# A nanobody on the loops of an Oceanospirillales ferredoxin

The surface this nanobody covers on a ferredoxin from Oceanospirillales consists mostly of loops, bordered by an acidic helical turn and a short strand. All structures and binding effects described here are computed, and none has been measured.

Target sequence: MSLQLSQTPQPGELQLHPERTLLQTLQQAGHPWREACRNGVCGICACKLLVGTIDYKTHLPRGLNQLELDEGLILPCIAYPTSQHMQLDTPRYPK

Starting nanobody: QVKLEESGGGLVQAGGSLRLSCAASERTVRDRAMAWFRQAPGAEREFVAVINPSGRITYYADSVKGRFTISRDNAKVTVYLQMNNLKREDTAVYFCAVSKYPYMTALESNFLYWGQGTQVTVSS

Modelled complex:
Amino acid sequence: MSLQLSQTPQPGELQLHPERTLLQTLQQAGHPWREACRNGVCGICACKLLVGTIDYKTHLPRGLNQLELDEGLILPCIAYPTSQHMQLDTPRYPK
Amino acid sequence: QVKLEESGGGLVQAGGSLRLSCAASERTVRDRAMAWFRQAPGAEREFVAVINPSGRITYYADSVKGRFTISRDNAKVTVYLQMNNLKREDTAVYFCAVSKYPYMTALESNFLYWGQGTQVTVSS
Repeated sequence: MSLQLSQTPQPGELQLHPERTLLQTLQQAGHPWREACRNGVCGICACKLLVGTIDYKTHLPRGLNQLELDEGLILPCIAYPTSQHMQLDTPRYPK
Repeated sequence: QVKLEESGGGLVQAGGSLRLSCAASERTVRDRAMAWFRQAPGAEREFVAVINPSGRITYYADSVKGRFTISRDNAKVTVYLQMNNLKREDTAVYFCAVSKYPYMTALESNFLYWGQGTQVTVSS
């Protein structure tokens, strides 16, 4: 399973793990990513999912309204990968 | 209770095309992701394609990408699978499914309602 970021000066592919959130993978790879609640309530970690699928497991993405969900925004702090290929856009709230 | 009715399956020669349809009985389906899965003889059911509630966002399994197109018509509460350049390995029972959720997921356990399946057979 692989993750690409859509707009980064260092092109590269991150290895995804189905047992880790997208945020955990990003932070372990040294990408600055804003977070606060880490439970999906605040929406600070939000970005657009350009390619791929996810599972929030036991959480709900309460920090995103229905328009945001329909536009493809996700919360990496509670999102687990469920596709072989993923691509995220830049953070909605950059660090 | 949501009922899903698939149609459009059948026998087709390799290289041919088919269009599957799946009509849902309840308008509440319009707010949920919808997907196609398939199961070949002796295999586990596998993900094919998923589409978000608005129809603007899609994702495909590698084996069908570039050949299959998922779409939906929310006025008719119907999801479609256009299958082009069919190959023998596409032979399977195709199931439409409705997710519990509006977000894009390929995890089978996230799908609450399932159709009975429609047979697609590709001959060479």

Numbering runs sequentially along each chain, without an antibody numbering scheme. The binder's CDR3 lies along target residues Thr53 to Tyr56, while its CDR2 reaches from Asp70 to His85. Each mutant is compared with the parent sequence, the best design up to that point.

## CDR3 and its surroundings

What does L107Y do in CDR3? It is predicted to be very damaging. The binder's Leu107 packs against target Asp55, whereas tyrosine lies against Thr82 instead. A large, rigid ring may fit poorly beside the aspartate, and the parent keeps leucine.

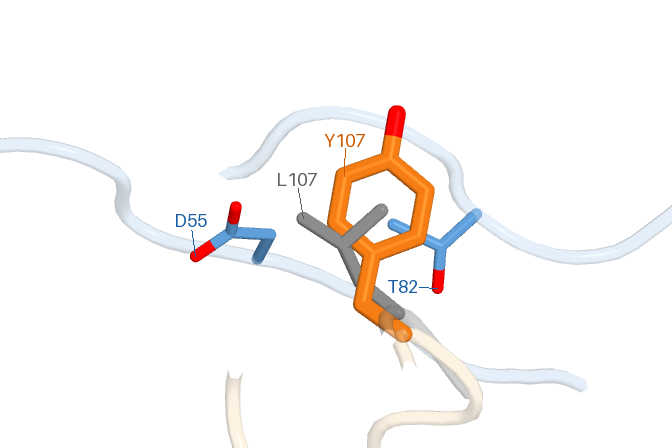
L107Y beside target Asp55 and Thr82, with the old side chain in gray, the new one in orange and target residues in blue. Throughout, dashed lines are the polar contacts of just the one model drawn; the discussion ignores those that don't recur across predictions.

How does A106P, one position earlier, fare? This mutant is predicted to bind far more weakly. Alanine rests on target Thr53, but with proline the model cannot place the binder reliably. Proline restricts the backbone and removes its NH group, which may disturb the loop's shape.

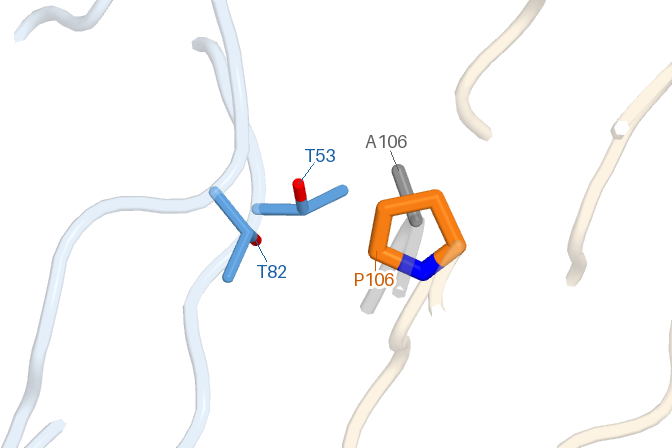
A106P with target Thr53 and Thr82.

What follows from V50L in CDR2? The mutation is predicted to be harmless, though no improvement. Either side chain only grazes target Thr53. The binder's Asp62 loses its hydrogen bond to target His85 and its Met104 no longer packs on Thr53, without an evident cost. Valine stays.

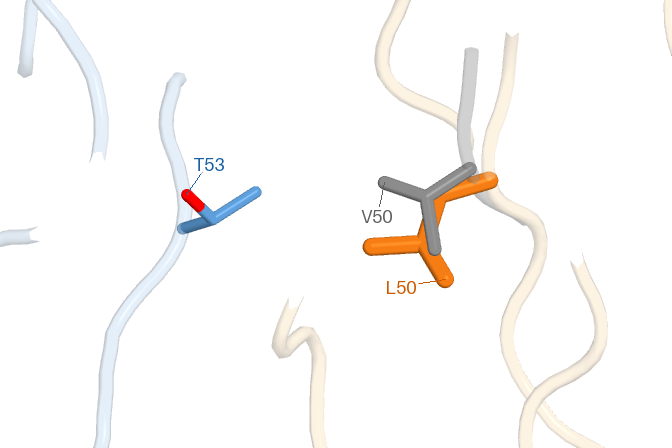
V50L with target Thr53.

And N110Y, toward the end of CDR3? It is expected to hurt badly. The binder's Asn110 hydrogen-bonds to target Asp55, and the mutant has no dependable binding arrangement. A compact amide probably reaches the carboxylate where a much longer tyrosine cannot fit.

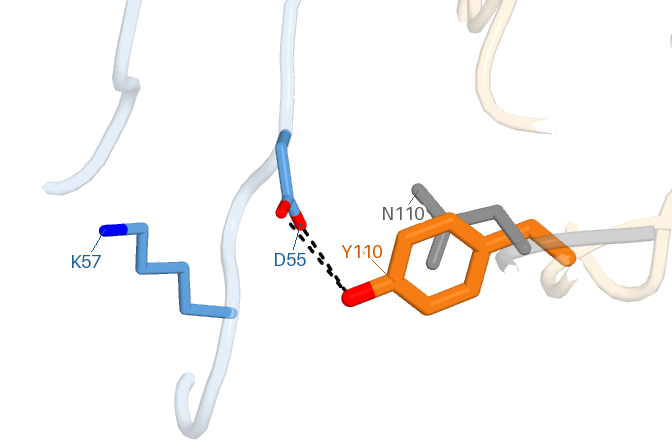
N110Y with target Asp55 and Lys57.

What happens with A106N in CDR3? It is predicted to be advantageous. Alanine only packs on target Thr53, while asparagine packs against and hydrogen-bonds to both Thr53 and Thr82, also bonding to the Thr82 backbone. An amide can donate and accept hydrogen bonds, which plausibly suits these hydroxyl-bearing neighbors. This mutant becomes the parent sequence.

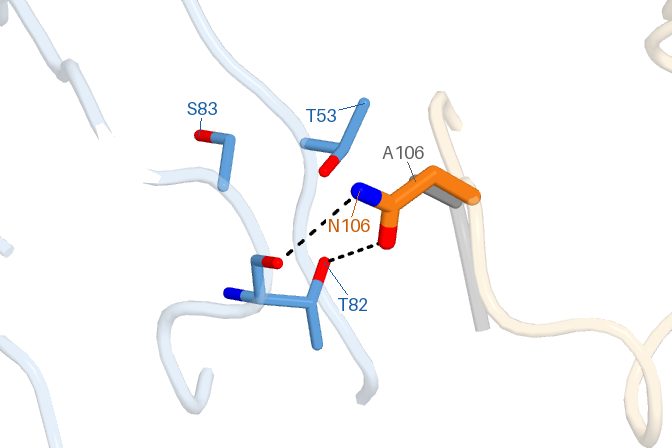
A106N with target Thr53, Thr82 and Ser83.

## CDR2 and the middle of CDR3

How does I57S in CDR2 compare with this parent? It is predicted to be tolerated, without a gain. Isoleucine brushes target Asp70, Glu71 and Gly72, and serine makes no lasting contact. Those glancing contacts seem to contribute little, and the parent is unchanged.

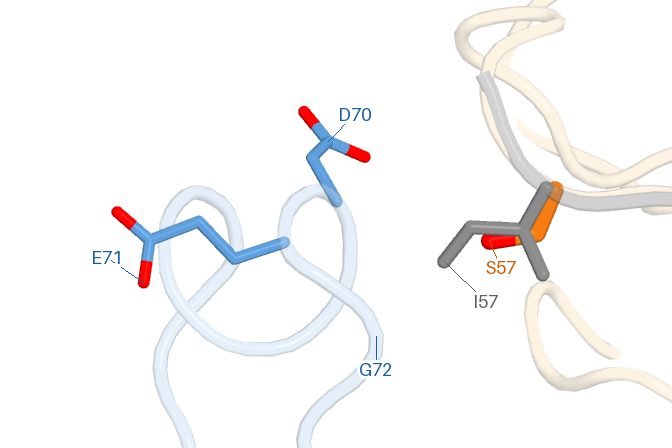
I57S with target Asp70, Glu71 and Gly72.

What about I57L+M104G, spanning CDR2 and CDR3? The pair is predicted to be very harmful and is dropped. Leu57 packs on target Gly72. Gly104 keeps methionine's backbone hydrogen bond to target Ile54 but loses its packing on Thr53. Hydrogen bonds also disappear from binder Tyr103 to Asp55 and from binder Thr105 to the Ile54 backbone. Glycine may loosen the loop, though this mutant alone cannot separate the mutations.

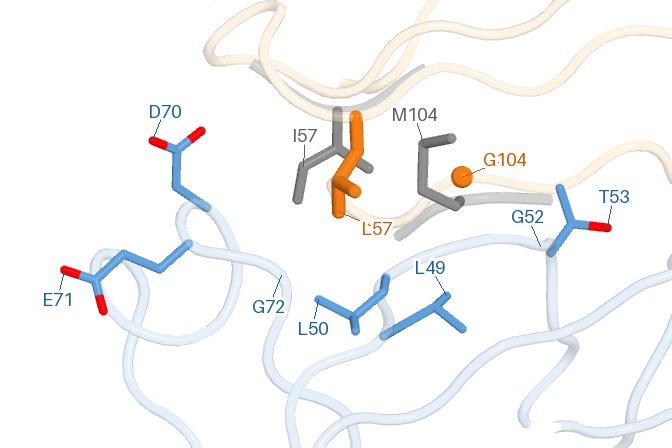
I57L+M104G with target Leu49, Leu50, Gly52, Thr53, Asp70, Glu71 and Gly72.

What is the effect of S54Y in CDR2? Predicted binding is about the same. Serine packs against target Asp70, and tyrosine does so too while adding a hydrogen bond. An exposed bond competes with water, which may explain why it brings no benefit. Serine remains.

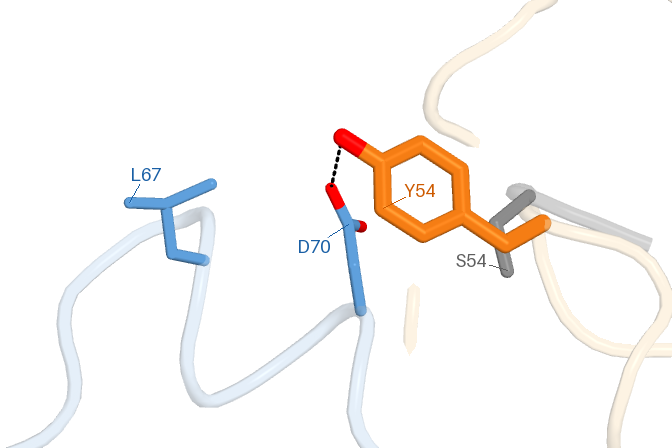
S54Y with target Leu67 and Asp70.

Does T105G in CDR3 change anything? It is expected to hurt. Threonine hydrogen-bonds to the backbone of target Ile54, whereas glycine only skims Thr53 and Ile54. The binder's Pro102 gains packing on target Leu69, apparently too little to offset the lost bond and added flexibility. The parent retains threonine.

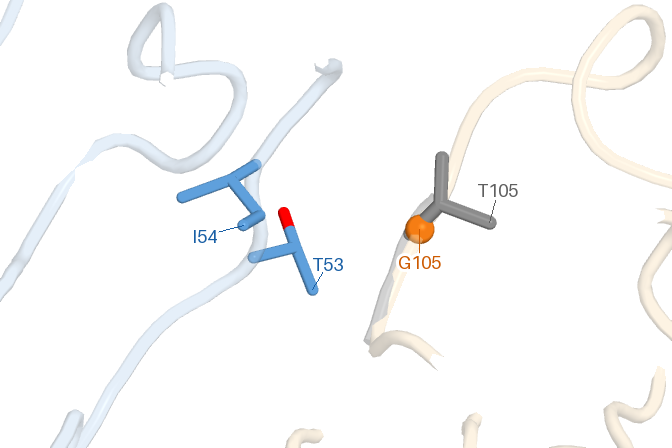
T105G with target Thr53 and Ile54.

How does the CDR3 pair M104F+N106S behave? It is predicted to bind much more weakly and is discarded. Phe104 preserves methionine's packing on target Thr53 and its backbone bond to Ile54, and binder Pro102 again reaches Leu69. Ser106 keeps the contacts with Thr53 and the bond to the Thr82 backbone, but loses asparagine's other contacts with Thr82. Either the shorter serine or the stiffer ring could be responsible.

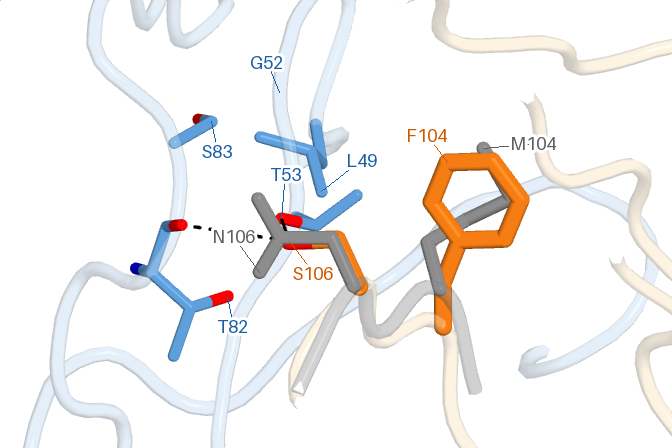
M104F+N106S with target Leu49, Gly52, Thr53, Thr82 and Ser83.

What does I57L do by itself? It is predicted to be helpful, and the mutant becomes the parent sequence. The light contacts at this CDR2 position shift from target Asp70 and Glu71 to Leu49 and Leu50, with Gly72 still nearby. The binder's Met104 now also packs on Leu49, so a better hydrophobic fit is a plausible reason. The result points to M104G as the damaging partner in the earlier pair.

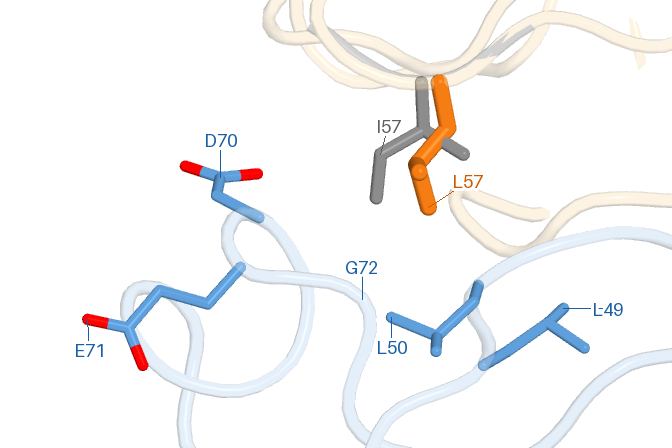
I57L with target Leu49, Leu50, Asp70, Glu71 and Gly72.

## CDR3 from Thr53 to Thr82 on the target

What comes of Y103F in CDR3? It is predicted to be tolerated, with no clear change. Both rings pack against target Ile54 and Tyr56, suggesting that the hydroxyl is dispensable in this parent. The mutation is not carried forward from this comparison.

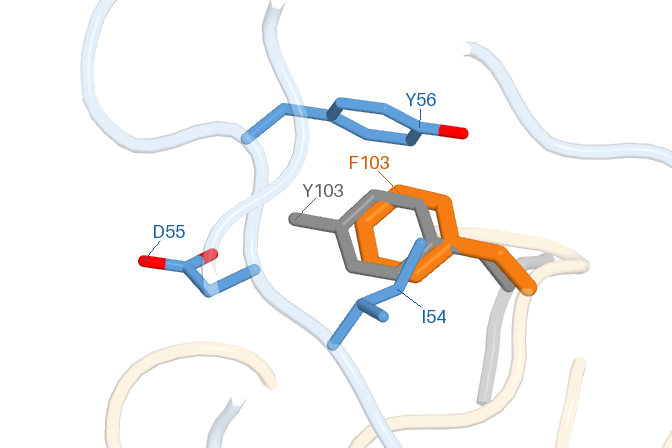
Y103F with target Ile54, Asp55 and Tyr56.

How do the adjacent mutations T105K+N106T fare? Together they are predicted to be severely damaging. In the parent, binder Thr105 bonds to the target's Ile54 backbone and Asn106 bridges Thr53 and Thr82; the mutant's position on the target is uncertain. A long lysine and a branched threonine could each disrupt this close polar fit, so the parent stands.

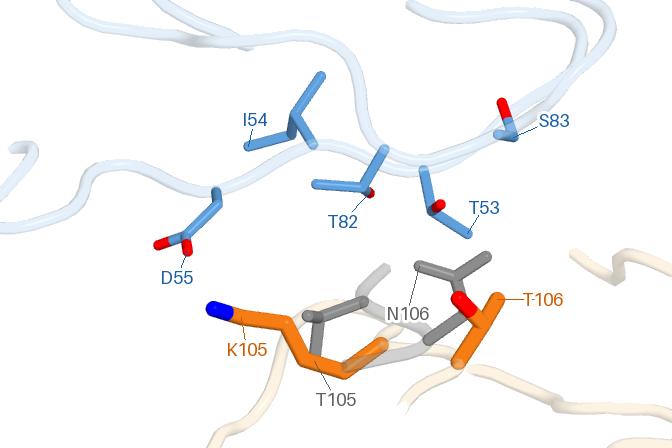
T105K+N106T with target Thr53, Ile54, Asp55, Thr82 and Ser83.

What about M104T+L107H in the same loop? This pair is expected to hurt greatly and is set aside. Thr104 keeps the backbone bond to target Ile54 but trades packing on Leu49 and Thr53 for a hydrogen bond to the Gly52 backbone. Leu107 in this parent packs on Asp55 and Thr82; histidine keeps the Thr82 packing and hydrogen-bonds to Asp55 instead. Elsewhere, binder Leu57 gains packing on Leu49 and Asp62 loses its bond to His85. The new polar contacts may not repay the lost packing, but neither mutation can be singled out.

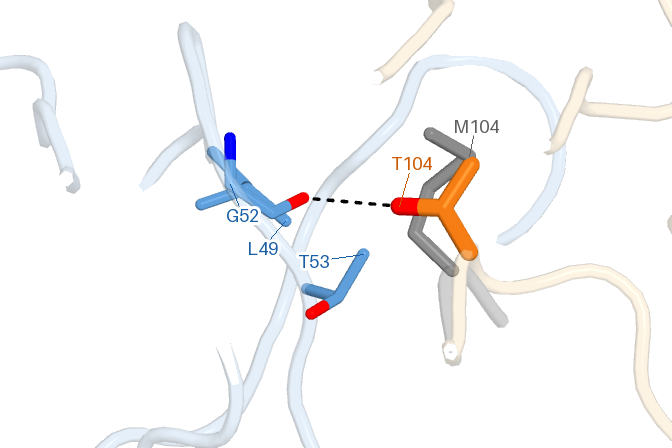
M104T, from the M104T+L107H mutant, with target Leu49, Gly52 and Thr53.

What results from Y103F+L107K, also in CDR3? The mutant is predicted to bind more tightly and becomes the parent sequence. Phe103 adds target Pro61 to the packing on Ile54 and Tyr56, while Lys107 packs on Asp55 and Thr82 as leucine did. Binder Met104 leaves Leu49, but the Asp31 backbone now hydrogen-bonds to target Gln66, and binder Asn52 and Pro53 gain a hydrogen bond and packing, respectively, with Asp70. Since Y103F alone made little difference, the gain probably needs lysine, alone or in combination. Its positive charge may suit Asp55, although no salt bridge is seen.

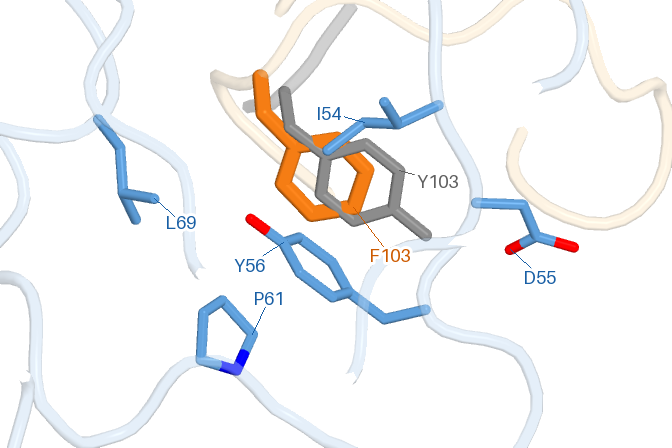
Y103F, from the Y103F+L107K mutant, with target Ile54, Asp55, Tyr56, Pro61 and Leu69.

What does N106P do in this CDR3? It is predicted to be highly harmful, so asparagine stays. The parent's hydrogen bonds and packing with target Thr53 and Thr82 give way to a complex that cannot be modelled with confidence. Proline lacks the amide and, as with A106P, probably distorts the backbone.

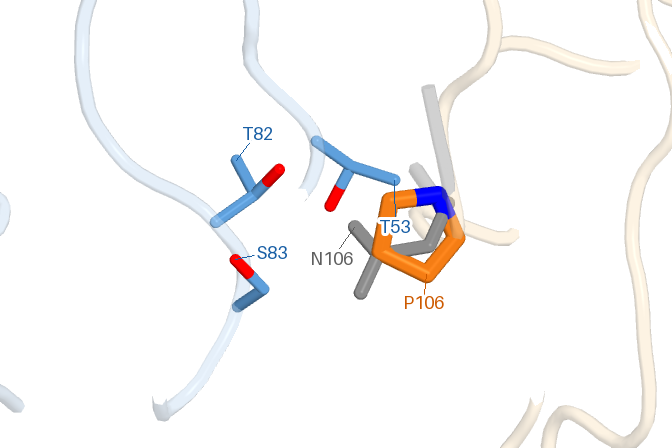
N106P with target Thr53, Thr82 and Ser83.

## The whole interface

The best design carries I57L+Y103F+A106N+L107K. It is predicted to bind far more tightly than the starting nanobody, with a confidently modelled interface.

Final nanobody: QVKLEESGGGLVQAGGSLRLSCAASERTVRDRAMAWFRQAPGAEREFVAVINPSGRLTYYADSVKGRFTISRDNAKVTVYLQMNNLKREDTAVYFCAVSKYPFMTNKESNFLYWGQGTQVTVSS

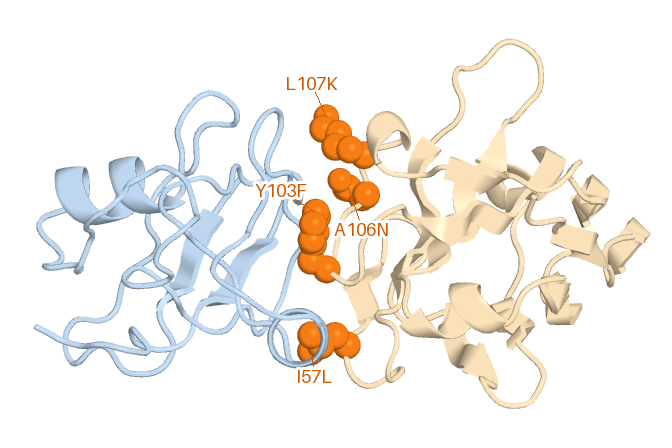
The final complex, with the target in pale blue, the binder in pale orange and side chains that differ from the start as orange spheres.

The predictions favor a CDR3 that closely follows target Thr53 to Tyr56. On the binder, that means an aromatic ring at 103, methionine at 104 with its backbone paired to Ile54, and threonine at 105 bonding to the same target backbone. Asparagine at 106 bridges Thr53 and Thr82, while lysine at 107, tested only alongside Phe103, and asparagine at 110 attend to Asp55.

In CDR2, the predictions prefer leucine at 57, near the target's Leu49 and Leu50. Binder Tyr59 covers target Val51 to Thr53 and Ser83, and Asn52 bonds to Asp70, though neither was varied. Positions 50 and 54 accept the substitutions tried without benefit.

The predictions argue against proline at 106, tyrosine at 107 or 110, and glycine at 105 and probably 104. They also counsel caution in replacing Met104 at all, although every replacement came paired with another mutation.